# A helical minibinder at the tryptophan and basic strands of a bacterial lipoprotein

A tryptophan, projecting its broad indole ring from a helix, was the most distinctive residue of the site. Nearby, a set of strands presented a histidine, a lysine and arginines. The target was a bacterial periplasmic or secreted lipoprotein, or possibly one domain of it, and the binder was a helical protein of 92 residues.

Target: MPAKASELEKVARKLGFEKVRQKGSHARWQHSDGRSTTIPIHSNAEIGRWLFYQILKQLGITESEFNELR

Starting binder: DEYNMSFKEVAKLIEKKFGKKSLKRLYNFVKEIFDLARKGELDDSLFDDPFYDFIFQVEDDNPKISVDTDEIFRLFRSLQRLVLRLVKKAFH

Modelled complex:
């Protein structure tokens, strides 16, 4: 199921991540416990499978947890 | 002015300037790009996603260093182009 960058940002915020840096078309998000992830800033772009699963891994959640939070 | 830096030479510079943790991240980045290409899932727009993630990871490991310094930025751009060439040579 495709996800948009804005959905990943919303879930990251719900998990306590904050945007801390931006470089080009991507932003770095960090959690106080040391987790970090990189999310594209174009909110309507569909996130490809590689990046989607990479972000979920970096957020520390499963796809099921993402679908509950999206 | 074109340097024919091998991947090994680039890897040595990354380790020297950013440490072994960043070198491991370089190998992971290259592995992910090759895996995407092997599956037929790599395109020009998706290449930037793993590249920026790699850059941010190096910066996280080295908070005193900015990738935006001209020479460091050129090194990462050369790395990006080198990896893309290797992928295209391997998979057309």
């Amino acid at each position: 199921m495709p996800a948009k960058a804005s959905e990943l940002e919303k879930v990251a915020r719900k998990l306590g991540f904050e945007k801390v840096r931006q470089k080009g078309s991507h932003a770095r998000w960090q959690h106080s416990d040391g987790r970090s992830t990189t999310i594209p800033i174009h909110s309507n772009a569909e996130i490809g499978r590689w990046l989607f699963y990479q972000i979920l891994k970096q957020l520390g959640i499963t796809e099921s947890e993402f679908n509950e939070l999206r | 002015d074109e340097y024919n830096m091998s991947f090994k030479e680039v890897a040595k510079l990354i380790e020297k300037k950013f440490g072994k943790k960043s070198l491991k991240r370089l190998y992971n980045f290259v592995k992910e790009i090759f895996d995407l290409a092997r599956k037929g899932e790599l395109d020009d727009s998706l290449f930037d996603d793993p590249f920026y993630d790699f850059i941010f990871q190096v910066e996280d490991d080295n908070p005193k260093i900015s990738v935006d310094t001209d020479e460091i930025f050129r090194l990462f751009r050369s790395l990006q182009r080198l990896v893309l060439r290797l992928v295209k040579k391997a998979f057309h």

Every structure and every effect on binding described here was predicted by computer, and none was measured. Each step made one or more swaps in the template, the leading design at that point, and was judged against it.

The binder's second helix initially met target W50, while its third helix ran across the strands. There binder D53 formed a salt bridge with target R28 and hydrogen bonds to target T38, Q54 and Q58.

## The third helix and the tryptophan contact

Step 1 combined L46G, D49E and F56R in the third helix. Binder L46 had grazed target G48, D49 had hydrogen-bonded to target H26 and touched L51, and F56 had rested on target R21, K23, H26, A27, R28 and T38. Computed binding went down sharply, and the variant could not be placed reliably. An arginine among basic target residues was a plausible cause, although glycine could also have loosened the helix.

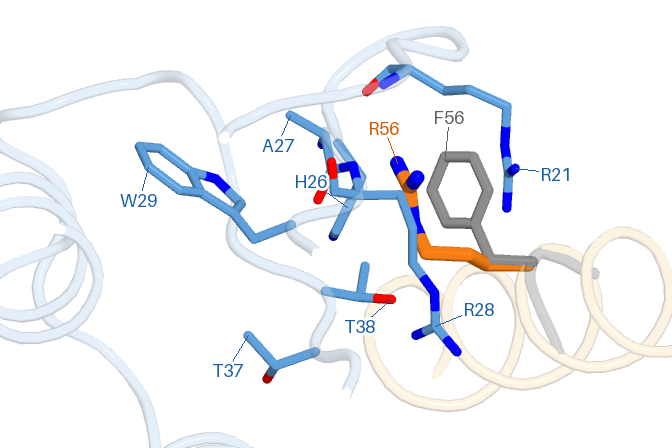
F56R overlaid on the earlier pose near target R21, H26, R28 and T38, with the old side chain gray, the new one orange and target residues blue. These views use one predicted model apiece and draw its polar contacts as dashes; some don't hold up in repeat predictions, and the text doesn't count them.

Step 2 made the single swap E32N in the second helix, where the glutamate had both hydrogen-bonded to target W50 and lain against it. Predicted binding was greatly reduced, with no dependable model of the complex. The shorter, neutral asparagine may have been unable to preserve that contact in this particular template.

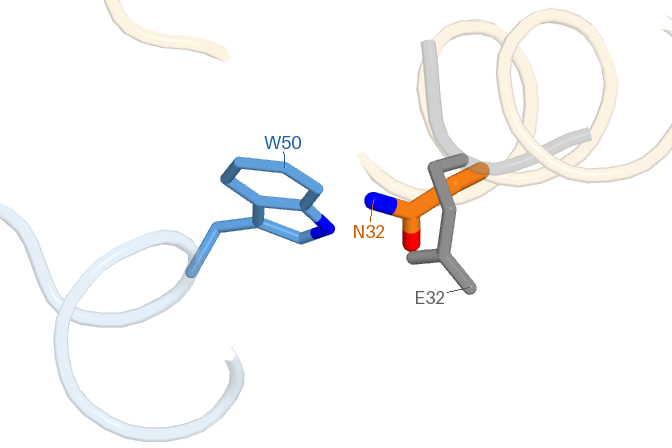
E32N overlaid on the earlier pose beside target W50.

In step 3, D48T, Y52L and E59R came together. Binder D48 had brushed target H26, Y52 had leaned on target K23 and H26, and E59 had formed salt bridges with target R21 and K23. The variant underperformed in silico, and its position was uncertain. Reversing the charge at 59 probably turned attraction into repulsion, but the lost aromatic ring could also have mattered.

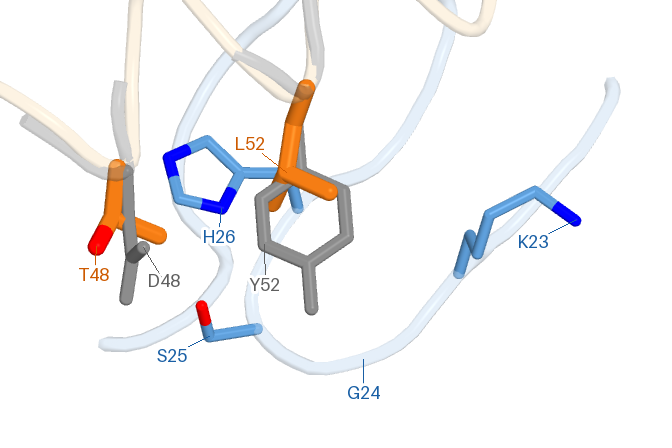
Y52L and D48T overlaid on the earlier pose near target K23, G24, S25 and H26.

Step 4 introduced E32W, D49L and P50T. Binder E32 and P50 had both touched target W50, while D49 had engaged target H26 and L51. Predicted binding was essentially unchanged, and the template was retained.

The new W32 lay against target Q54, L49 met target H26, P40 and L51, and T50 only skimmed L51. Binder K39 and L46 reached target W50 and L51, respectively. At target K23, a hydrogen bond from binder S66 replaced a salt bridge from D68, and binder D53 lost its bond to target Q58. Added nonpolar contact seemed to offset the polar losses.

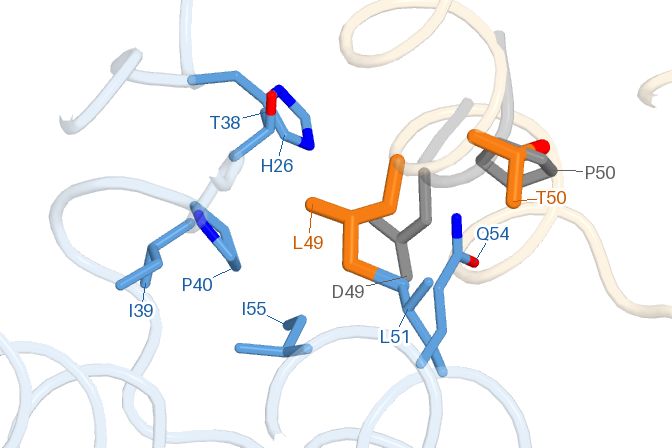
D49L and P50T near target H26, P40, L51 and Q54.

## The face of the strands

Step 5 tested F56M alone, replacing the ring that had spanned the target strands from R21 to T38. The swap was expected to hurt badly, and no trustworthy pose emerged. Methionine kept the hydrophobic character, but its flexible chain probably could not cover the surface as a flat ring did.

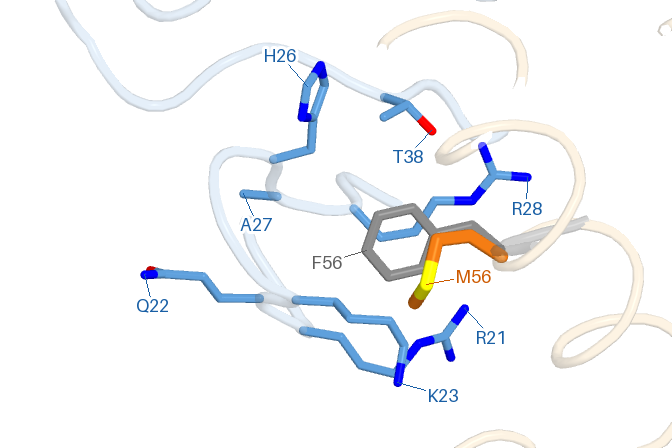
F56M overlaid on the earlier pose among target R21, K23, H26, R28 and T38.

Step 6 brought E32P, E59K and D60E. Binder E32 had contacted target W50, E59 had paired with target R21 and K23, and D60 had paired with target R21 and R28 while hydrogen-bonding to Q30. Computed binding fell steeply, leaving the arrangement unresolved. A proline within a helix, a lysine facing positive charges and a lengthened acid were all possible liabilities.

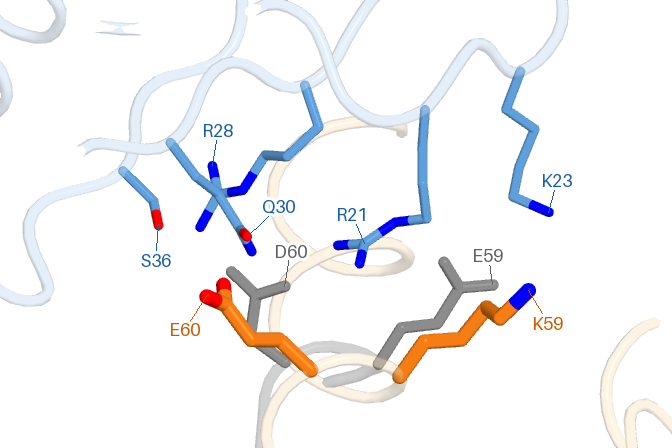
D60E and E59K overlaid on the earlier pose near target R21, K23, R28 and Q30.

With F56I, step 7 again replaced the phenylalanine lying across target R21, K23, H26 and R28. This variant underperformed heavily in silico and had no reliable placement. Isoleucine, short and branched near the backbone, presumably lacked the ring's reach.

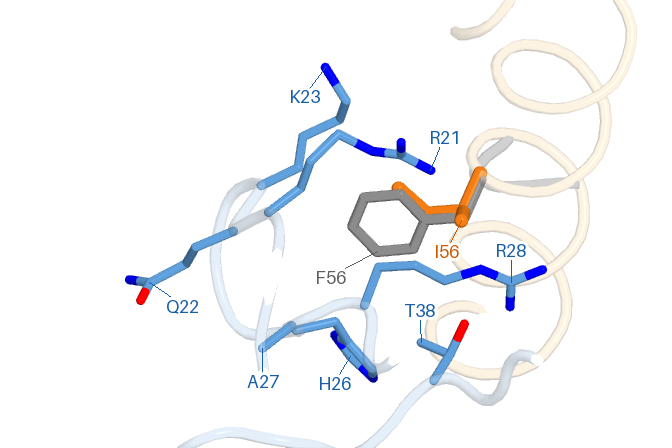
F56I overlaid on the earlier pose facing target R21, K23, H26, R28 and T38.

## The fourth helix and the surroundings of the tryptophan

Step 8 made S78N in the fourth helix, where serine had no persistent contact with the target. Predicted binding was improved, and the variant became the template. The asparagine also stayed clear of the target, although binder F56 now touched target Q22 as well. The contacts offered no clear explanation for the gain.

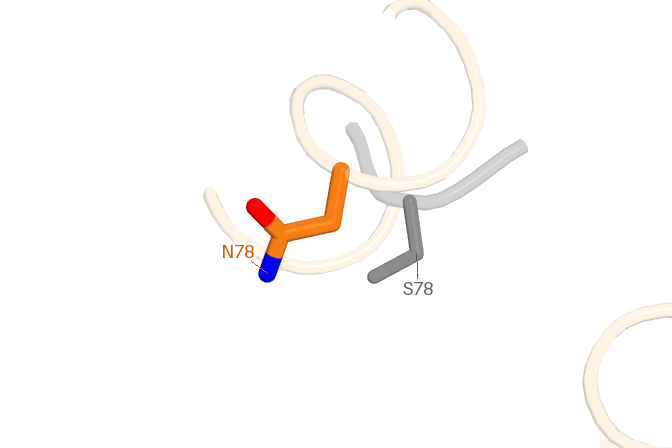
S78N, with no target residue close enough to be drawn.

Step 9 combined E32N, D48E and P50V. In this template, binder E32 and P50 had rested against target W50, with E32 no longer hydrogen-bonded, and D48 had grazed target H26. Computed binding went up substantially, and all three swaps were carried forward.

N32 and V50 both lay against the target tryptophan, while E48 lightly touched target S25 and H26. Valine may have suited the indole or the third helix better than proline, but no swap could be credited separately. E32N had been strongly unfavorable alone in step 2, so its effect apparently depended on the surrounding sequence.

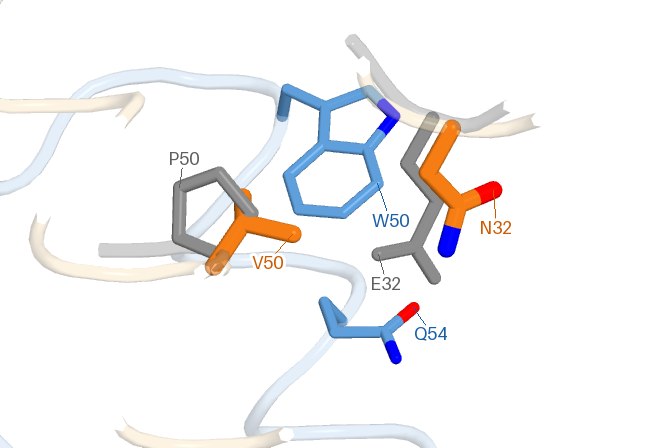
E32N and P50V near target W50 and Q54.

Step 10 applied D49E, V50A and I55T. Binder D49 had bonded to target H26 and touched L51, V50 had met target W50, and I55 had touched target K23. Predicted binding was much reduced, and the new contacts could not be assigned with confidence. Two swaps trimmed nonpolar surface, while the longer acid may have misaligned the bond to histidine.

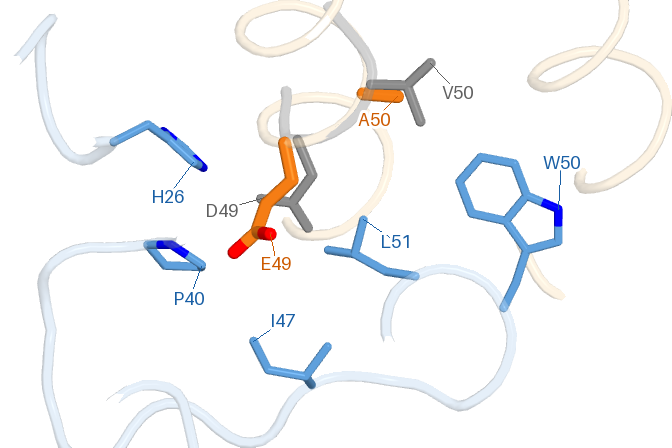
D49E and V50A near target H26, P40, W50 and L51.

## The first helix and the middle of the interface

Step 11 made K8S in the first helix, at a lysine with no lasting target contact. Computed binding stayed about level, and the swap was not kept. Serine likewise made no regular contact, consistent with a position outside the interface.

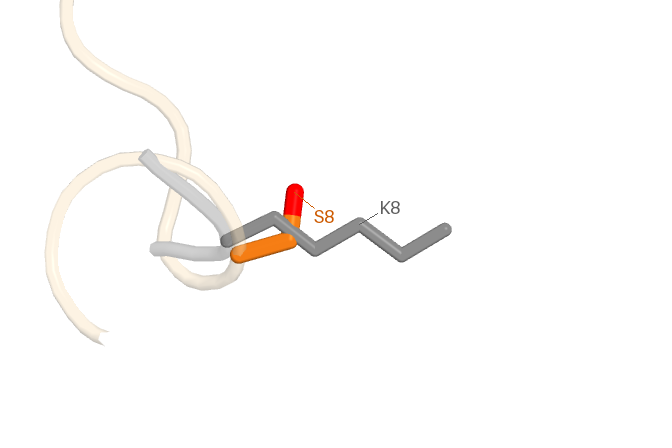
K8S, with no target residue within drawing range.

Step 12 repeated F56I in the newer template, where F56 had covered the strands, including target Q22, and had hydrogen-bonded through its backbone to target R21. Once more the swap was expected to hurt severely, and the pose was uncertain. The gains made elsewhere had apparently not relieved the need for the ring.

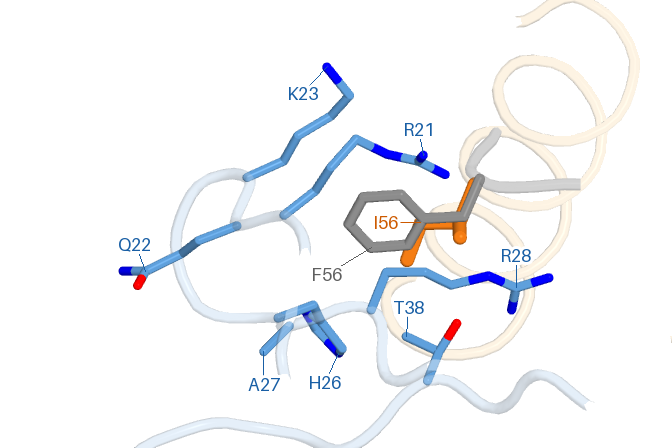
F56I overlaid on the earlier pose near target R21, Q22, K23, H26 and R28.

In step 13, V50N replaced the binder valine that had pressed against target W50. Computed binding dropped a long way, with no credible placement. A polar amide was probably a poor partner for the indole. Threonine, tolerated among the swaps of step 4, had at least offered a methyl group and a valine-like shape.

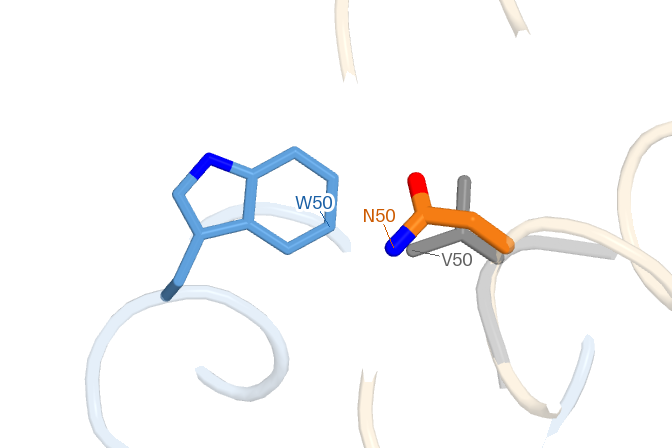
V50N overlaid on the earlier pose beside target W50.

## The loop and the flanks of the site

Step 14 made V67I in the loop after the third helix, where valine had formed no consistent target contact. The variant outperformed the template in silico and took its place. The backbone of I67 now hydrogen-bonded to target K23, as did binder S66, while binder E59 and I72 lay against the same lysine. Since the bond at 67 came from the backbone, the extra carbon probably acted indirectly, by settling the loop around K23.

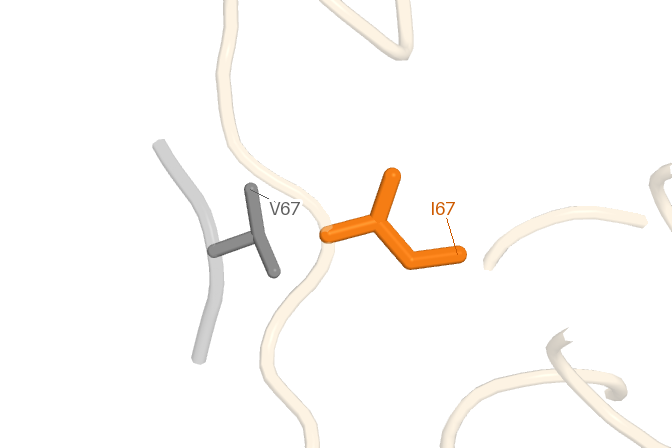
V67I, with the old binder overlaid on the new pose and no target residue near enough to be drawn.

Step 15 joined L36F, L46M and E48Y. Binder L36 had rested on target W50, L46 had skimmed target W50 and L51, and E48 had by now settled against target H26. Predicted binding was markedly reduced. F36 still met the tryptophan, but M46 only grazed it, and Y48 only grazed the histidine. Binder N32 and V50 both lost contact with target W50, suggesting that added bulk had displaced them.

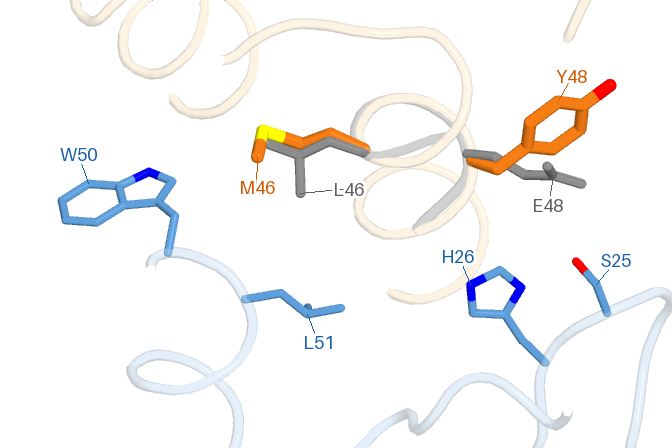
E48Y and L46M near target S25, H26, W50 and L51.

Step 16 introduced N32V, F56Y and D60W. Binder N32 had touched target W50, F56 had spanned the strands, and D60 had engaged target R21, R28 and Q30. Together the swaps were expected to hurt greatly.

V32 stayed on the target tryptophan. Y56 hydrogen-bonded to the backbone of target K23 and H26 but no longer rested on R21, Q22 or H26, and W60 merely leaned on target Q30. Binder E48, D53 and S66 also lost contacts. The missing salt bridges at 60 were a likely cost, though tyrosine's share could not be separated.

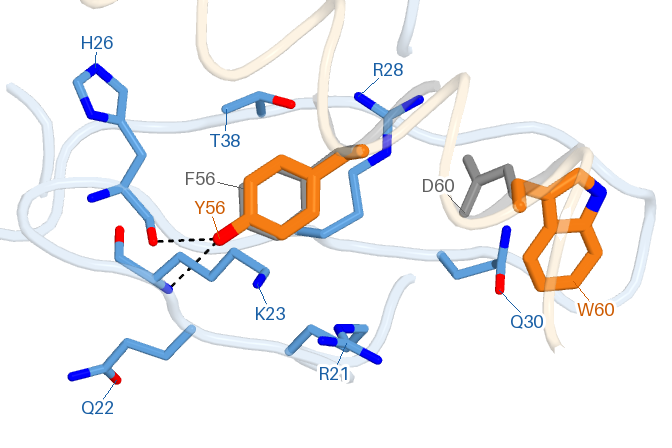
F56Y and D60W near target R21, K23, H26, R28 and Q30.

Step 17 made E48L, at the glutamate lying against target H26. Predicted binding was little changed, so glutamate stayed. Leucine touched the same histidine, suggesting that this contact did not depend on charge.

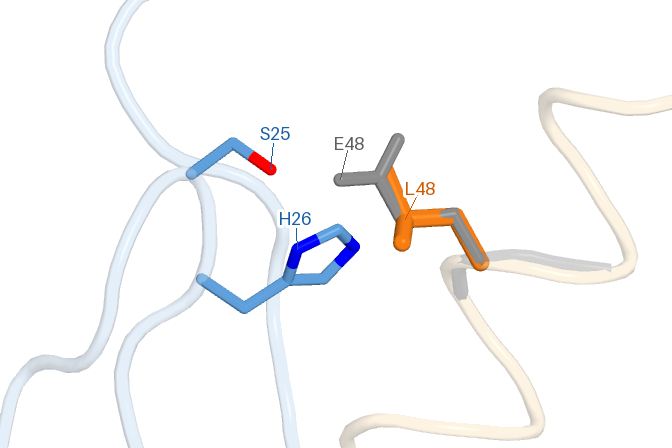
E48L beside target S25 and H26.

Step 18 tested V50F, at the binder valine adjoining target W50. Computed binding went down. F50 still touched the indole, and binder Y52 reached target G24. However, binder E48 left target H26, D53 lost its bond to target Q58, and E59 no longer lay against target K23. The larger ring may have shifted the third helix.

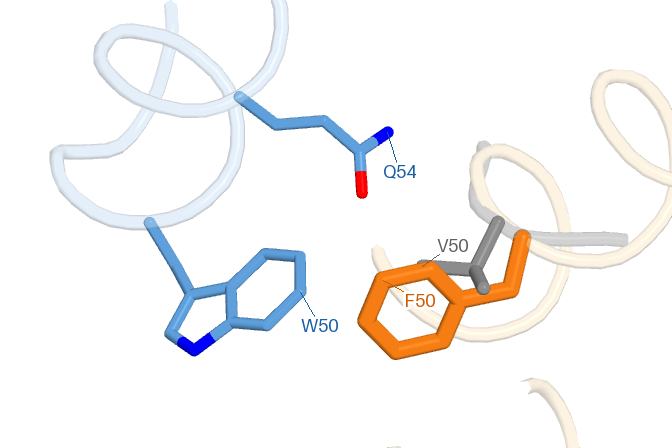
V50F near target W50 and Q54.

## The assembled interface

The best design was the template from step 14, carrying E32N, D48E, P50V, V67I and S78N. It far outperformed the starting binder in silico, and its interface was modelled with confidence.

Final binder: DEYNMSFKEVAKLIEKKFGKKSLKRLYNFVKNIFDLARKGELDDSLFEDVFYDFIFQVEDDNPKISIDTDEIFRLFRNLQRLVLRLVKKAFH

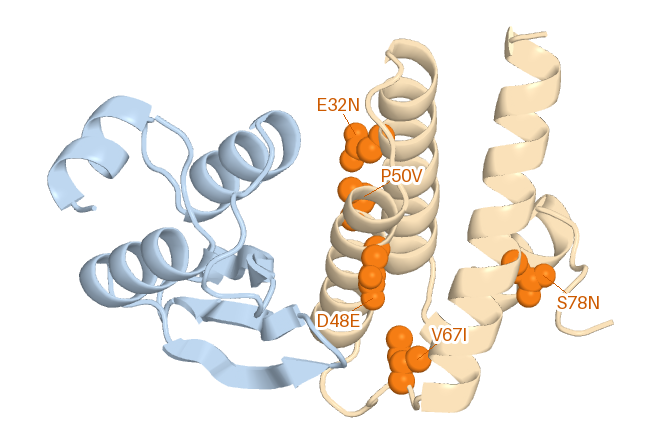
The final complex, with the target pale blue, the binder pale orange and side chains that differ from the start shown as orange spheres.

## What the target asked of a binder

On the strands, the predictions favored phenylalanine at binder position 56, surrounded by acids: D53 for target R28, E59 for target R21 and K23, and D60 for target R21 and R28. Methionine and isoleucine were poor substitutes for the ring. Variants with a positive charge at 56 or 59, or a different residue at 60, all had lower predicted binding, though each carried other swaps.

Around target W50, the predictions favored modestly sized side chains: N32, L36 and a compact, nonpolar V50, with N32 supported only in combination. Asparagine and phenylalanine were both to be avoided at binder position 50. Target H26 was served by binder D49 and Y52, with either glutamate or leucine at 48. Finally, the predictions favored I67, in a loop whose backbone bonded to target K23, and N78, for reasons the contacts did not reveal.